# A nanobody against a rhodanese-related sulfurtransferase

The surface this nanobody covered on its target, a rhodanese-related sulfurtransferase from Planctomycetia, was a set of strands and their adjoining loops, with hydrophobic side chains lying among charged ones.

Target sequence: MPDSLDRLQQWYQSHCNGQWEHSNGVSIETLDNPGWSLRIDLSGTEYSGRKLDRIDNGISSAKRTWTARWIENDQFCAAGGPSTLPSLIESFFEWADSQ

Starting nanobody: QVQLVESGGGLVQAGDSLRLSCAASGRTFSRYSMGWFRQALGKEREFVAVINPSGSSAYYTDSVKGRFTISRDNAKNTVYLQMNSLKPEDTAVYYCARIAGFFEGDDTIILFVNYWGQGTQVTVSS

In silico complex, binder last:
């Protein structure tokens, strides 16, 4: 099973075409909660214009394993507690595979 | 990295208005929700207002509804807080924040903050 980071790297690489990567990309940043934020630009990809209302787990409990994912402004967005970064990346592929 | 710089704070009398501005650096401003928080002396920092990336939706804490308006100008990388009918209890340091996400909970707003500004003081005398 490929590492979630390897999978994200391959996805990014496959969308680089000399144009897309100059305005689009992937960001991983930390949150004050504490936690992680993952954003993946969908504009100019096969997923442009897709919708995803928030799906979350444990968000109101403030556990270190809480997660959420949604789409806004043509970006796949995920956030989660400090121990969740691989799960956030996997949640993108779970969503993408179901499209 | 992202830098957020607030301005427009000051000393005013109850009933006055103030407009706060927050200038954001970088090219990703229009992709993120932006928020205002405040912290009164001896209290925890509290949510005031949040606006979505396009500026089409905004949410407010109950104590400021009808008096405060959040807005944004994506061409200027700036978010604003118009504060009308100010009260002494509005006295606080006001912080701009870049919001990684926000959602309405059952009876609250859930926010994920990843960058804060330095704050600007608002003091409302009676």
């Amino acid at each position: 099973m490929p590492d979630s980071l390897d999978r994200l790297q391959q996805w990014y690489q496959s969308h680089c075409n000399g144009q897309w990567e100059h305005s689009n990309g992937v960001s991983i940043e930390t949150l004050d909660n504490p936690g992680w934020s993952l954003r993946i630009d969908l504009s100019g990809t096969e997923y442009s214009g897709r919708k995803l209302d928030r799906i979350d787990n444990g968000i109101s409990s403030a556990k270190r394993t809480w997660t959420a994912r949604w789409i806004e402004n043509d970006q796949f967005c995920a956030a989660g507690g400090p121990s969740t970064l691989p799960s956030l990346i996997e949640s993108f592929f779970e969503w993408a595979d179901s499209q | 990295q992202v830098q957020l710089v607030e301005s427009g704070g000051g000393l005013v009398q109850a009933g006055d208005s103030l407009r706060l501005s927050c200038a954001a650096s970088g090219r990703t401003f229009s992709r993120y929700s932006m928020g205002w928080f405040r912290q009164a002396l001896g209290k925890e920092r509290e949510f005031v207002a949040v606006i979505n990336p396009s500026g089409s939706s905004a949410y407010y804490t109950d104590s400021v509804k009808g008096r405060f308006t959040i807005s944004r100008d994506n061409a200027k990388n700036t978010v604003y807080l118009q504060m009308n009918s100010l009260k002494p209890e509005d006295t606080a340091v006001y912080y701009c924040a870049r919001i990684a996400g926000f959602f309405e909970g059952d009876d609250t707003i859930i926010l994920f903050v990843n960058y804060w500004g330095q704050g600007t003081q608002v003091t409302v005398s009676s």

Numbering runs sequentially along each chain, not by an antibody scheme. Nothing was measured in the lab: structures and outcomes alike were computed. Each variant was compared with its parent, the best design up to that point.

## Phe112 to Ser

Phe112, in the binder's CDR3, lay against target Leu31, Ile59, Trp66, Ala68, Trp70 and Ala79. With Ser in its place, predicted affinity was severely compromised. The variant had no reliable placement, probably because a small polar side chain left that hydrophobic patch unfilled.

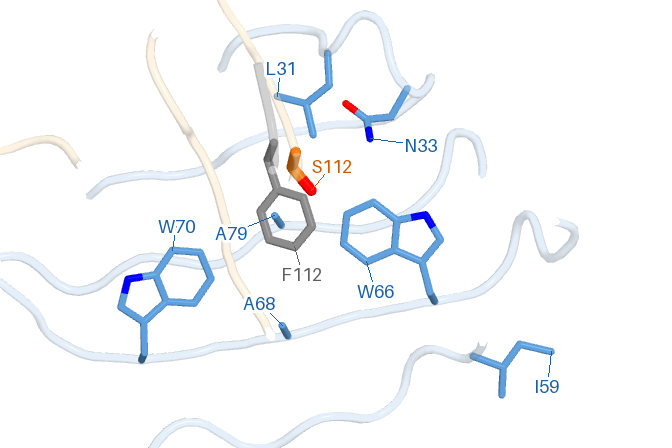
Phe112 to Ser near target Leu31, Ile59, Trp66 and Trp70, with the old side chain gray, the new one orange and target residues blue. Throughout, dashed lines are the polar contacts of just the one model drawn; the description keeps to bonds found in a majority of the models.

## Ile99 to Gln

Ile99 in CDR3 only grazed target Arg39. With Gln there, the binder was predicted to bind worse. Gln made no lasting target contact, so the interface offered little explanation; Ile may have supported the loop itself.

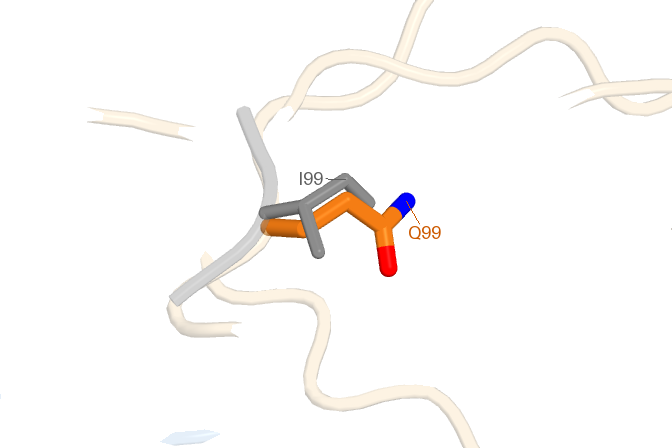
Ile99 to Gln, with no target residue close enough to draw.

## Ala100 to Phe

Ala100 in CDR3 hydrogen-bonded through its backbone to target Arg39. The Phe variant engaged the target more strongly in the model and became the parent. The ring reached target Ser37, Leu38, Trp70, Cys77, Ala78 and Ala79, apparently filling space Ala had left empty. Meanwhile, binder Asn114 traded target Glu29 and Leu31 for hydrogen bonds to Ser37 and the Thr30 backbone.

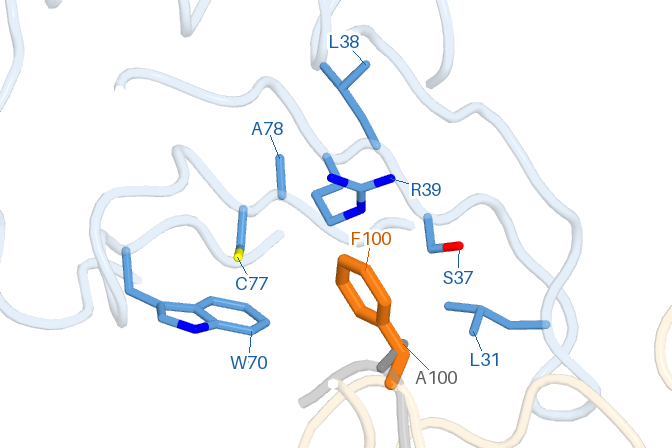
Ala100 to Phe, with target Ser37, Arg39, Trp70 and Cys77.

## Gly101 to Tyr

Gly101 in CDR3 made only marginal contact with target Trp70. Tyr was predicted to bind more loosely than the parent. It packed against target Trp70 and Glu72, but binder Phe103 lost Trp70 and binder Ile110 lost target Ile59, suggesting that the added bulk displaced the loop.

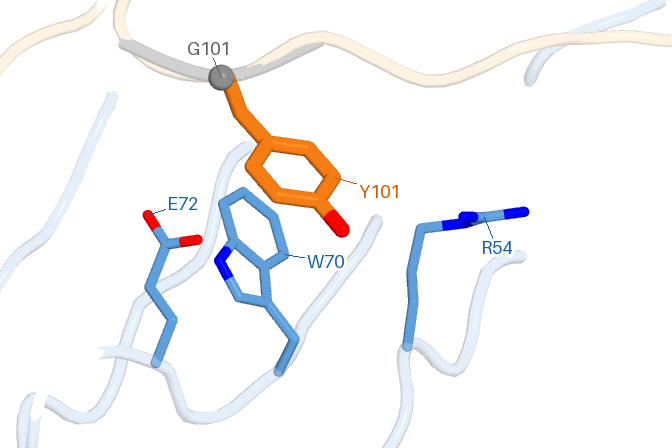
Gly101 to Tyr, with target Arg54, Trp70 and Glu72.

## Asn114 to His

Asn114 in CDR3 hydrogen-bonded to target Ser37 and the Thr30 backbone. Introducing His improved predicted affinity, and the change was carried forward. His kept the Ser37 bond and packed against target Glu29 and Leu31, while the backbone of binder Val113 gained a hydrogen bond to target Asn33. A compact polar ring probably suited a site offering both packing and hydrogen bonding.

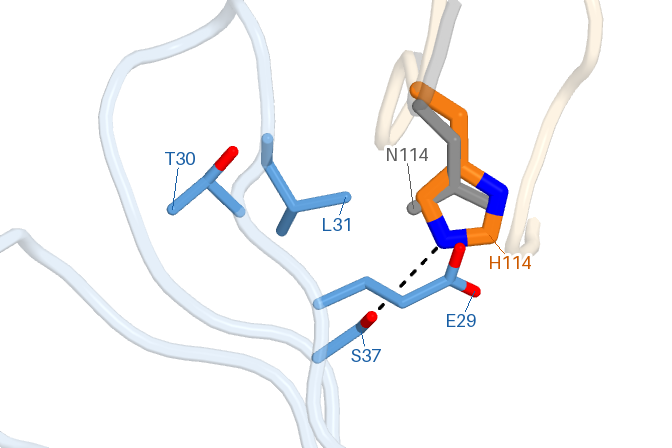
Asn114 to His, with target Glu29, Thr30, Leu31 and Ser37.

## Phe103 to Arg

Phe103 in CDR3 rested on target Arg54 and Trp70. With Arg, the binder was expected to bind about as well as before, and the parent stayed. Arg kept both contacts, reached target Ile59 and formed a salt bridge with Asp56. Its like charge beside Arg54, and binder Phe112's loss of Ile59, may have offset those gains.

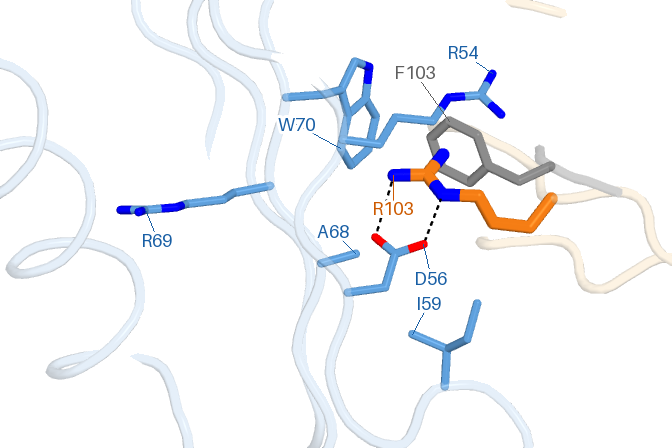
Phe103 to Arg, with target Arg54, Asp56, Ile59 and Trp70.

## Ile110 to Val

Ile110 in CDR3 touched target Ile59. The Val variant engaged the target as strongly as the parent in the model and was not adopted. Val kept the contact, so the extra carbon of Ile seemed dispensable.

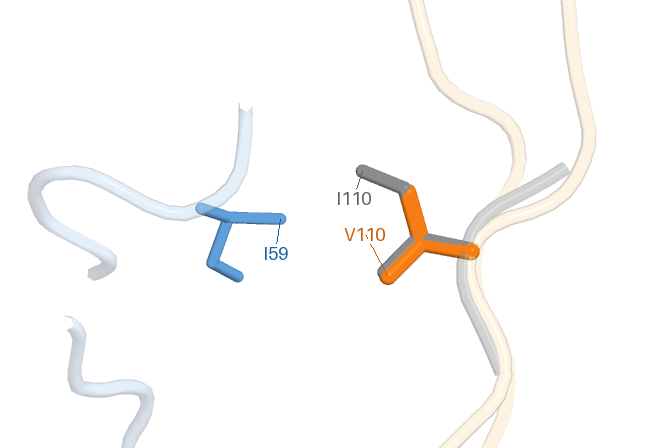
Ile110 to Val, beside target Ile59.

## Phe103 to Gln

The parent's Phe103 still lay on target Arg54 and Trp70. Gln was predicted to bind far more loosely. It packed against and hydrogen-bonded to Arg54 but lost Trp70. Since Phe and Arg both reached that tryptophan, covering it probably mattered more than a new hydrogen bond.

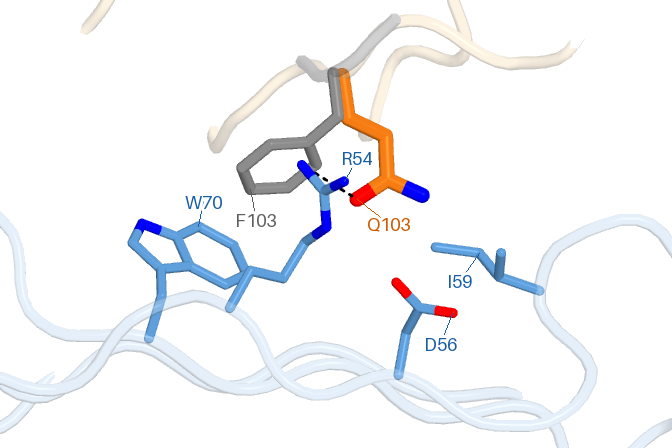
Phe103 to Gln, with target Arg54, Asp56, Ile59 and Trp70.

## Tyr32 to Trp

Tyr32, in the binder's CDR1, now only skimmed target Ser27, Glu29 and Arg39. Introducing Trp compromised predicted affinity. The larger ring packed against Arg39, which did not explain the decline; it may have been awkward to accommodate.

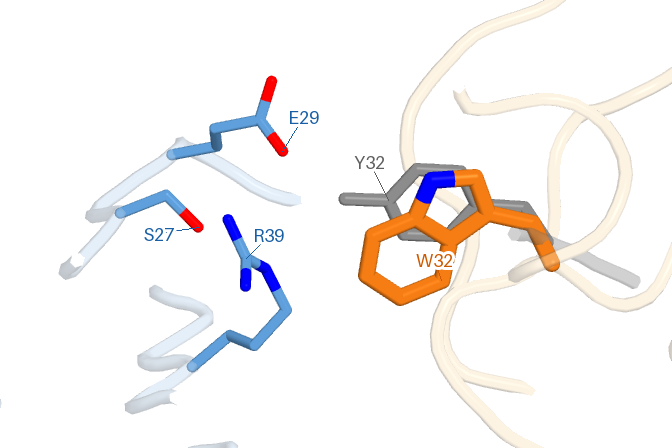
Tyr32 to Trp, with target Ser27, Glu29 and Arg39.

## Arg31 to Ile

Arg31 in CDR1 lay against target Arg39, bringing like charges together. With Ile, predicted binding ended up about the same, and Arg was retained. Ile kept the packing without the charge, suggesting that the repulsion had cost little overall.

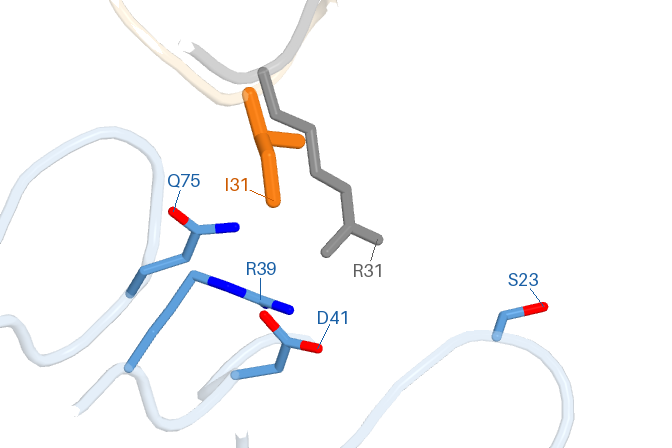
Arg31 to Ile, with target Ser23, Arg39, Asp41 and Gln75.

## Phe100 to Val

Binder Phe100 sat against target Ser37, Trp70, Cys77, Ala78 and Ala79. The Val variant engaged the target far less strongly in the model, and its position was uncertain. Val presumably could not reach as far as the ring. Because the smaller Ala had supported a complex earlier, branching near the backbone may also have hurt.

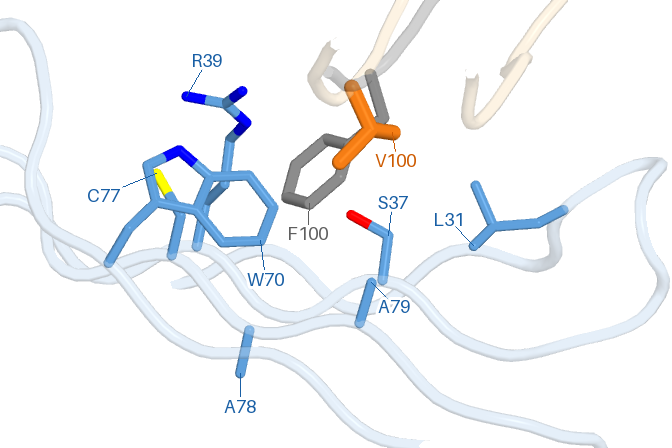
Phe100 to Val, with target Ser37, Trp70, Cys77 and Ala79.

## His114 to Arg

Binder His114 packed against target Glu29 and Leu31 and hydrogen-bonded to Ser37. Arg was predicted to be much looser than the parent. It exchanged those contacts for a hydrogen bond to target Thr30, and binder Val113 and Trp116 lost their packing against target Asp32. Arg was probably too long for a site that accepted Asn and His.

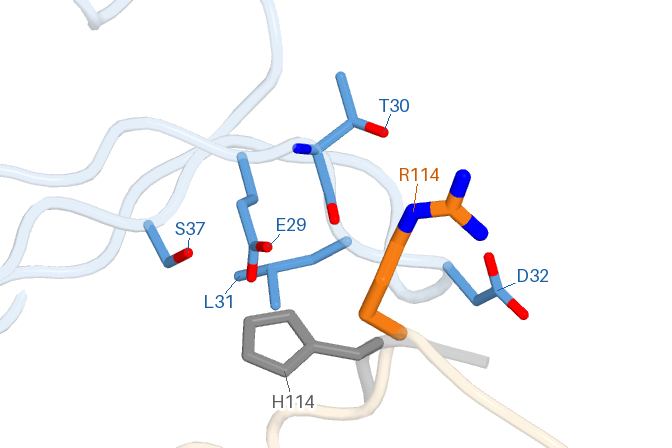
His114 to Arg, with target Glu29, Thr30, Leu31 and Ser37.

## Tyr32 to Ser

Binder Tyr32 remained in glancing contact with target Ser27, Glu29 and Arg39. With Ser, predicted affinity was conserved, and the parent was kept. Ser had no persistent target contact, and binder His114 switched its hydrogen bond from target Ser37 to the Thr30 backbone. In this parent, position 32 apparently tolerated shrinking better than enlargement.

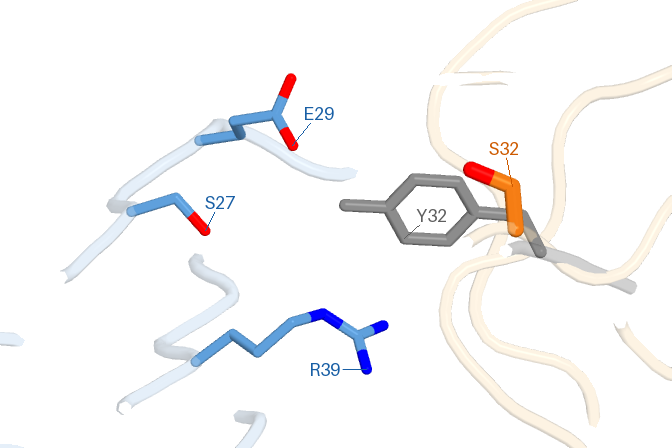
Tyr32 to Ser, with target Ser27, Glu29 and Arg39.

## Phe112 to Asn

Binder Phe112 still covered the target patch around Leu31, Ile59, Trp66 and Trp70. With Asn, the binder was predicted to bind far worse. As with Ser, no dependable complex emerged, pointing to a need for a large nonpolar side chain.

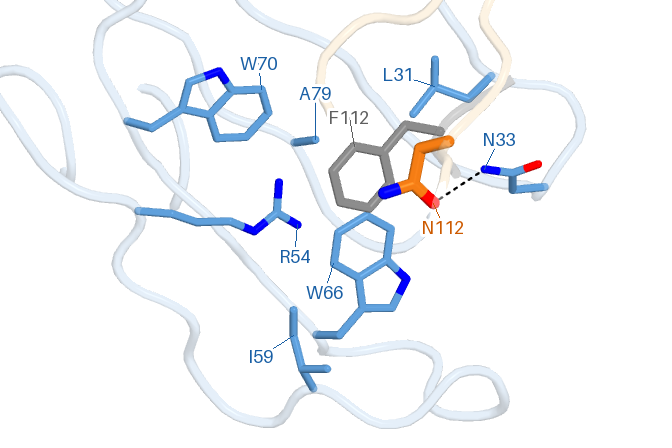
Phe112 to Asn, with target Leu31, Ile59, Trp66 and Trp70.

## Gly101 to Ile

Binder Gly101 just brushed target Trp70. The Ile variant engaged the target much less strongly in the model and could not be placed with confidence. Taken with Tyr, this suggested that the loop needed glycine's small size or backbone freedom.

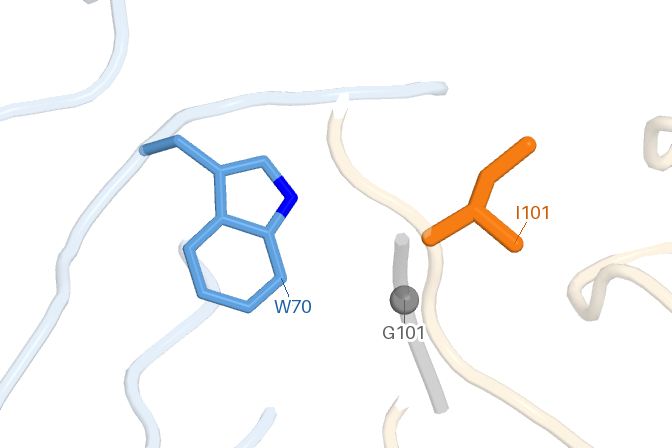
Gly101 to Ile, beside target Trp70.

## Leu111 to Arg

Leu111 in CDR3 hydrogen-bonded through its backbone to target Asn33. Arg was predicted to bind more tightly than the parent and was kept. It packed against target Asn33, Ile59 and Trp66 and hydrogen-bonded to the backbones of Ile59 and Ser61. Its long stem and terminal donors probably suited that loop's exposed carbonyls. Elsewhere, binder Tyr32 and the Phe102 backbone gained hydrogen bonds to target Glu29 and Glu72, respectively, while some CDR3 packing was lost.

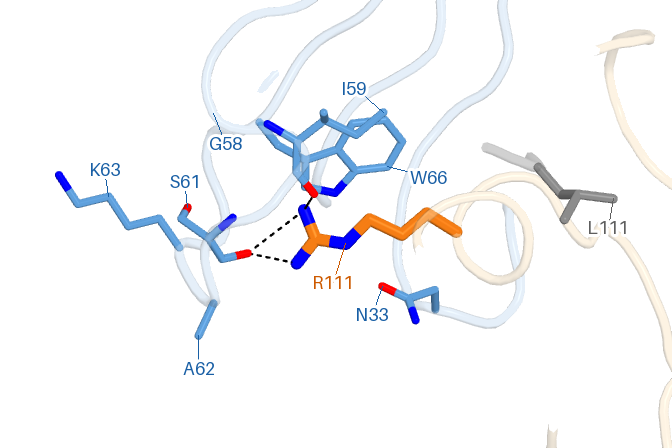
Leu111 to Arg, with the old binder laid onto the new pose, near target Asn33, Ile59, Ser61 and Trp66.

## What this target wants from a binder

The best design combined Ala100 to Phe, Asn114 to His and Leu111 to Arg. It had a confidently modelled interface and was predicted to bind far better than the starting nanobody.

Final sequence: QVQLVESGGGLVQAGDSLRLSCAASGRTFSRYSMGWFRQALGKEREFVAVINPSGSSAYYTDSVKGRFTISRDNAKNTVYLQMNSLKPEDTAVYYCARIFGFFEGDDTIIRFVHYWGQGTQVTVSS

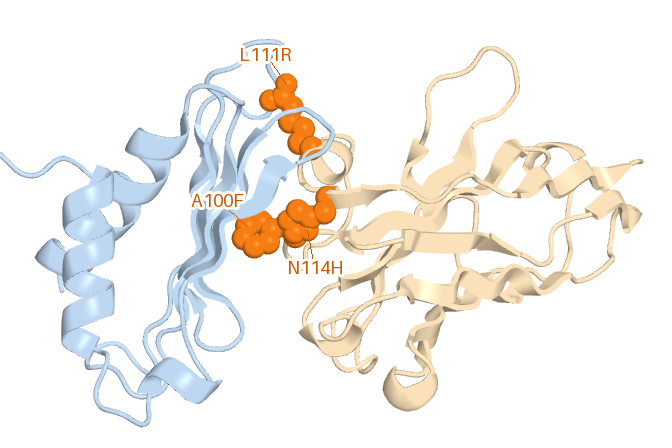
The whole final complex, with the target pale blue, the binder pale orange and the changed side chains as orange spheres.

The predictions favored an interface carried by CDR3, with large hydrophobic rings at binder positions 100 and 112 against the surface around target Trp70 and Ala79. Binder position 103 needed to reach Trp70 too, as Phe and Arg did. Around this core, they favored His114 beside target Leu31 and Ser37, and Arg111 bonding to the target backbone at Ile59 and Ser61. Binder Arg98's salt bridge to target Glu29 and Val113's backbone bond to target Asp32 appeared in both the starting and final designs but went untested.

On the binder, the predictions argued against small polar residues at 112, Val at 100, bulk at 101, Gln at 99 or 103, Arg at 114 and Trp at 32. Positions 31 and 110 tolerated the changes tried. Added contacts alone were a poor guide: the favored side chains fitted the local surface while leaving the aromatic core largely in place.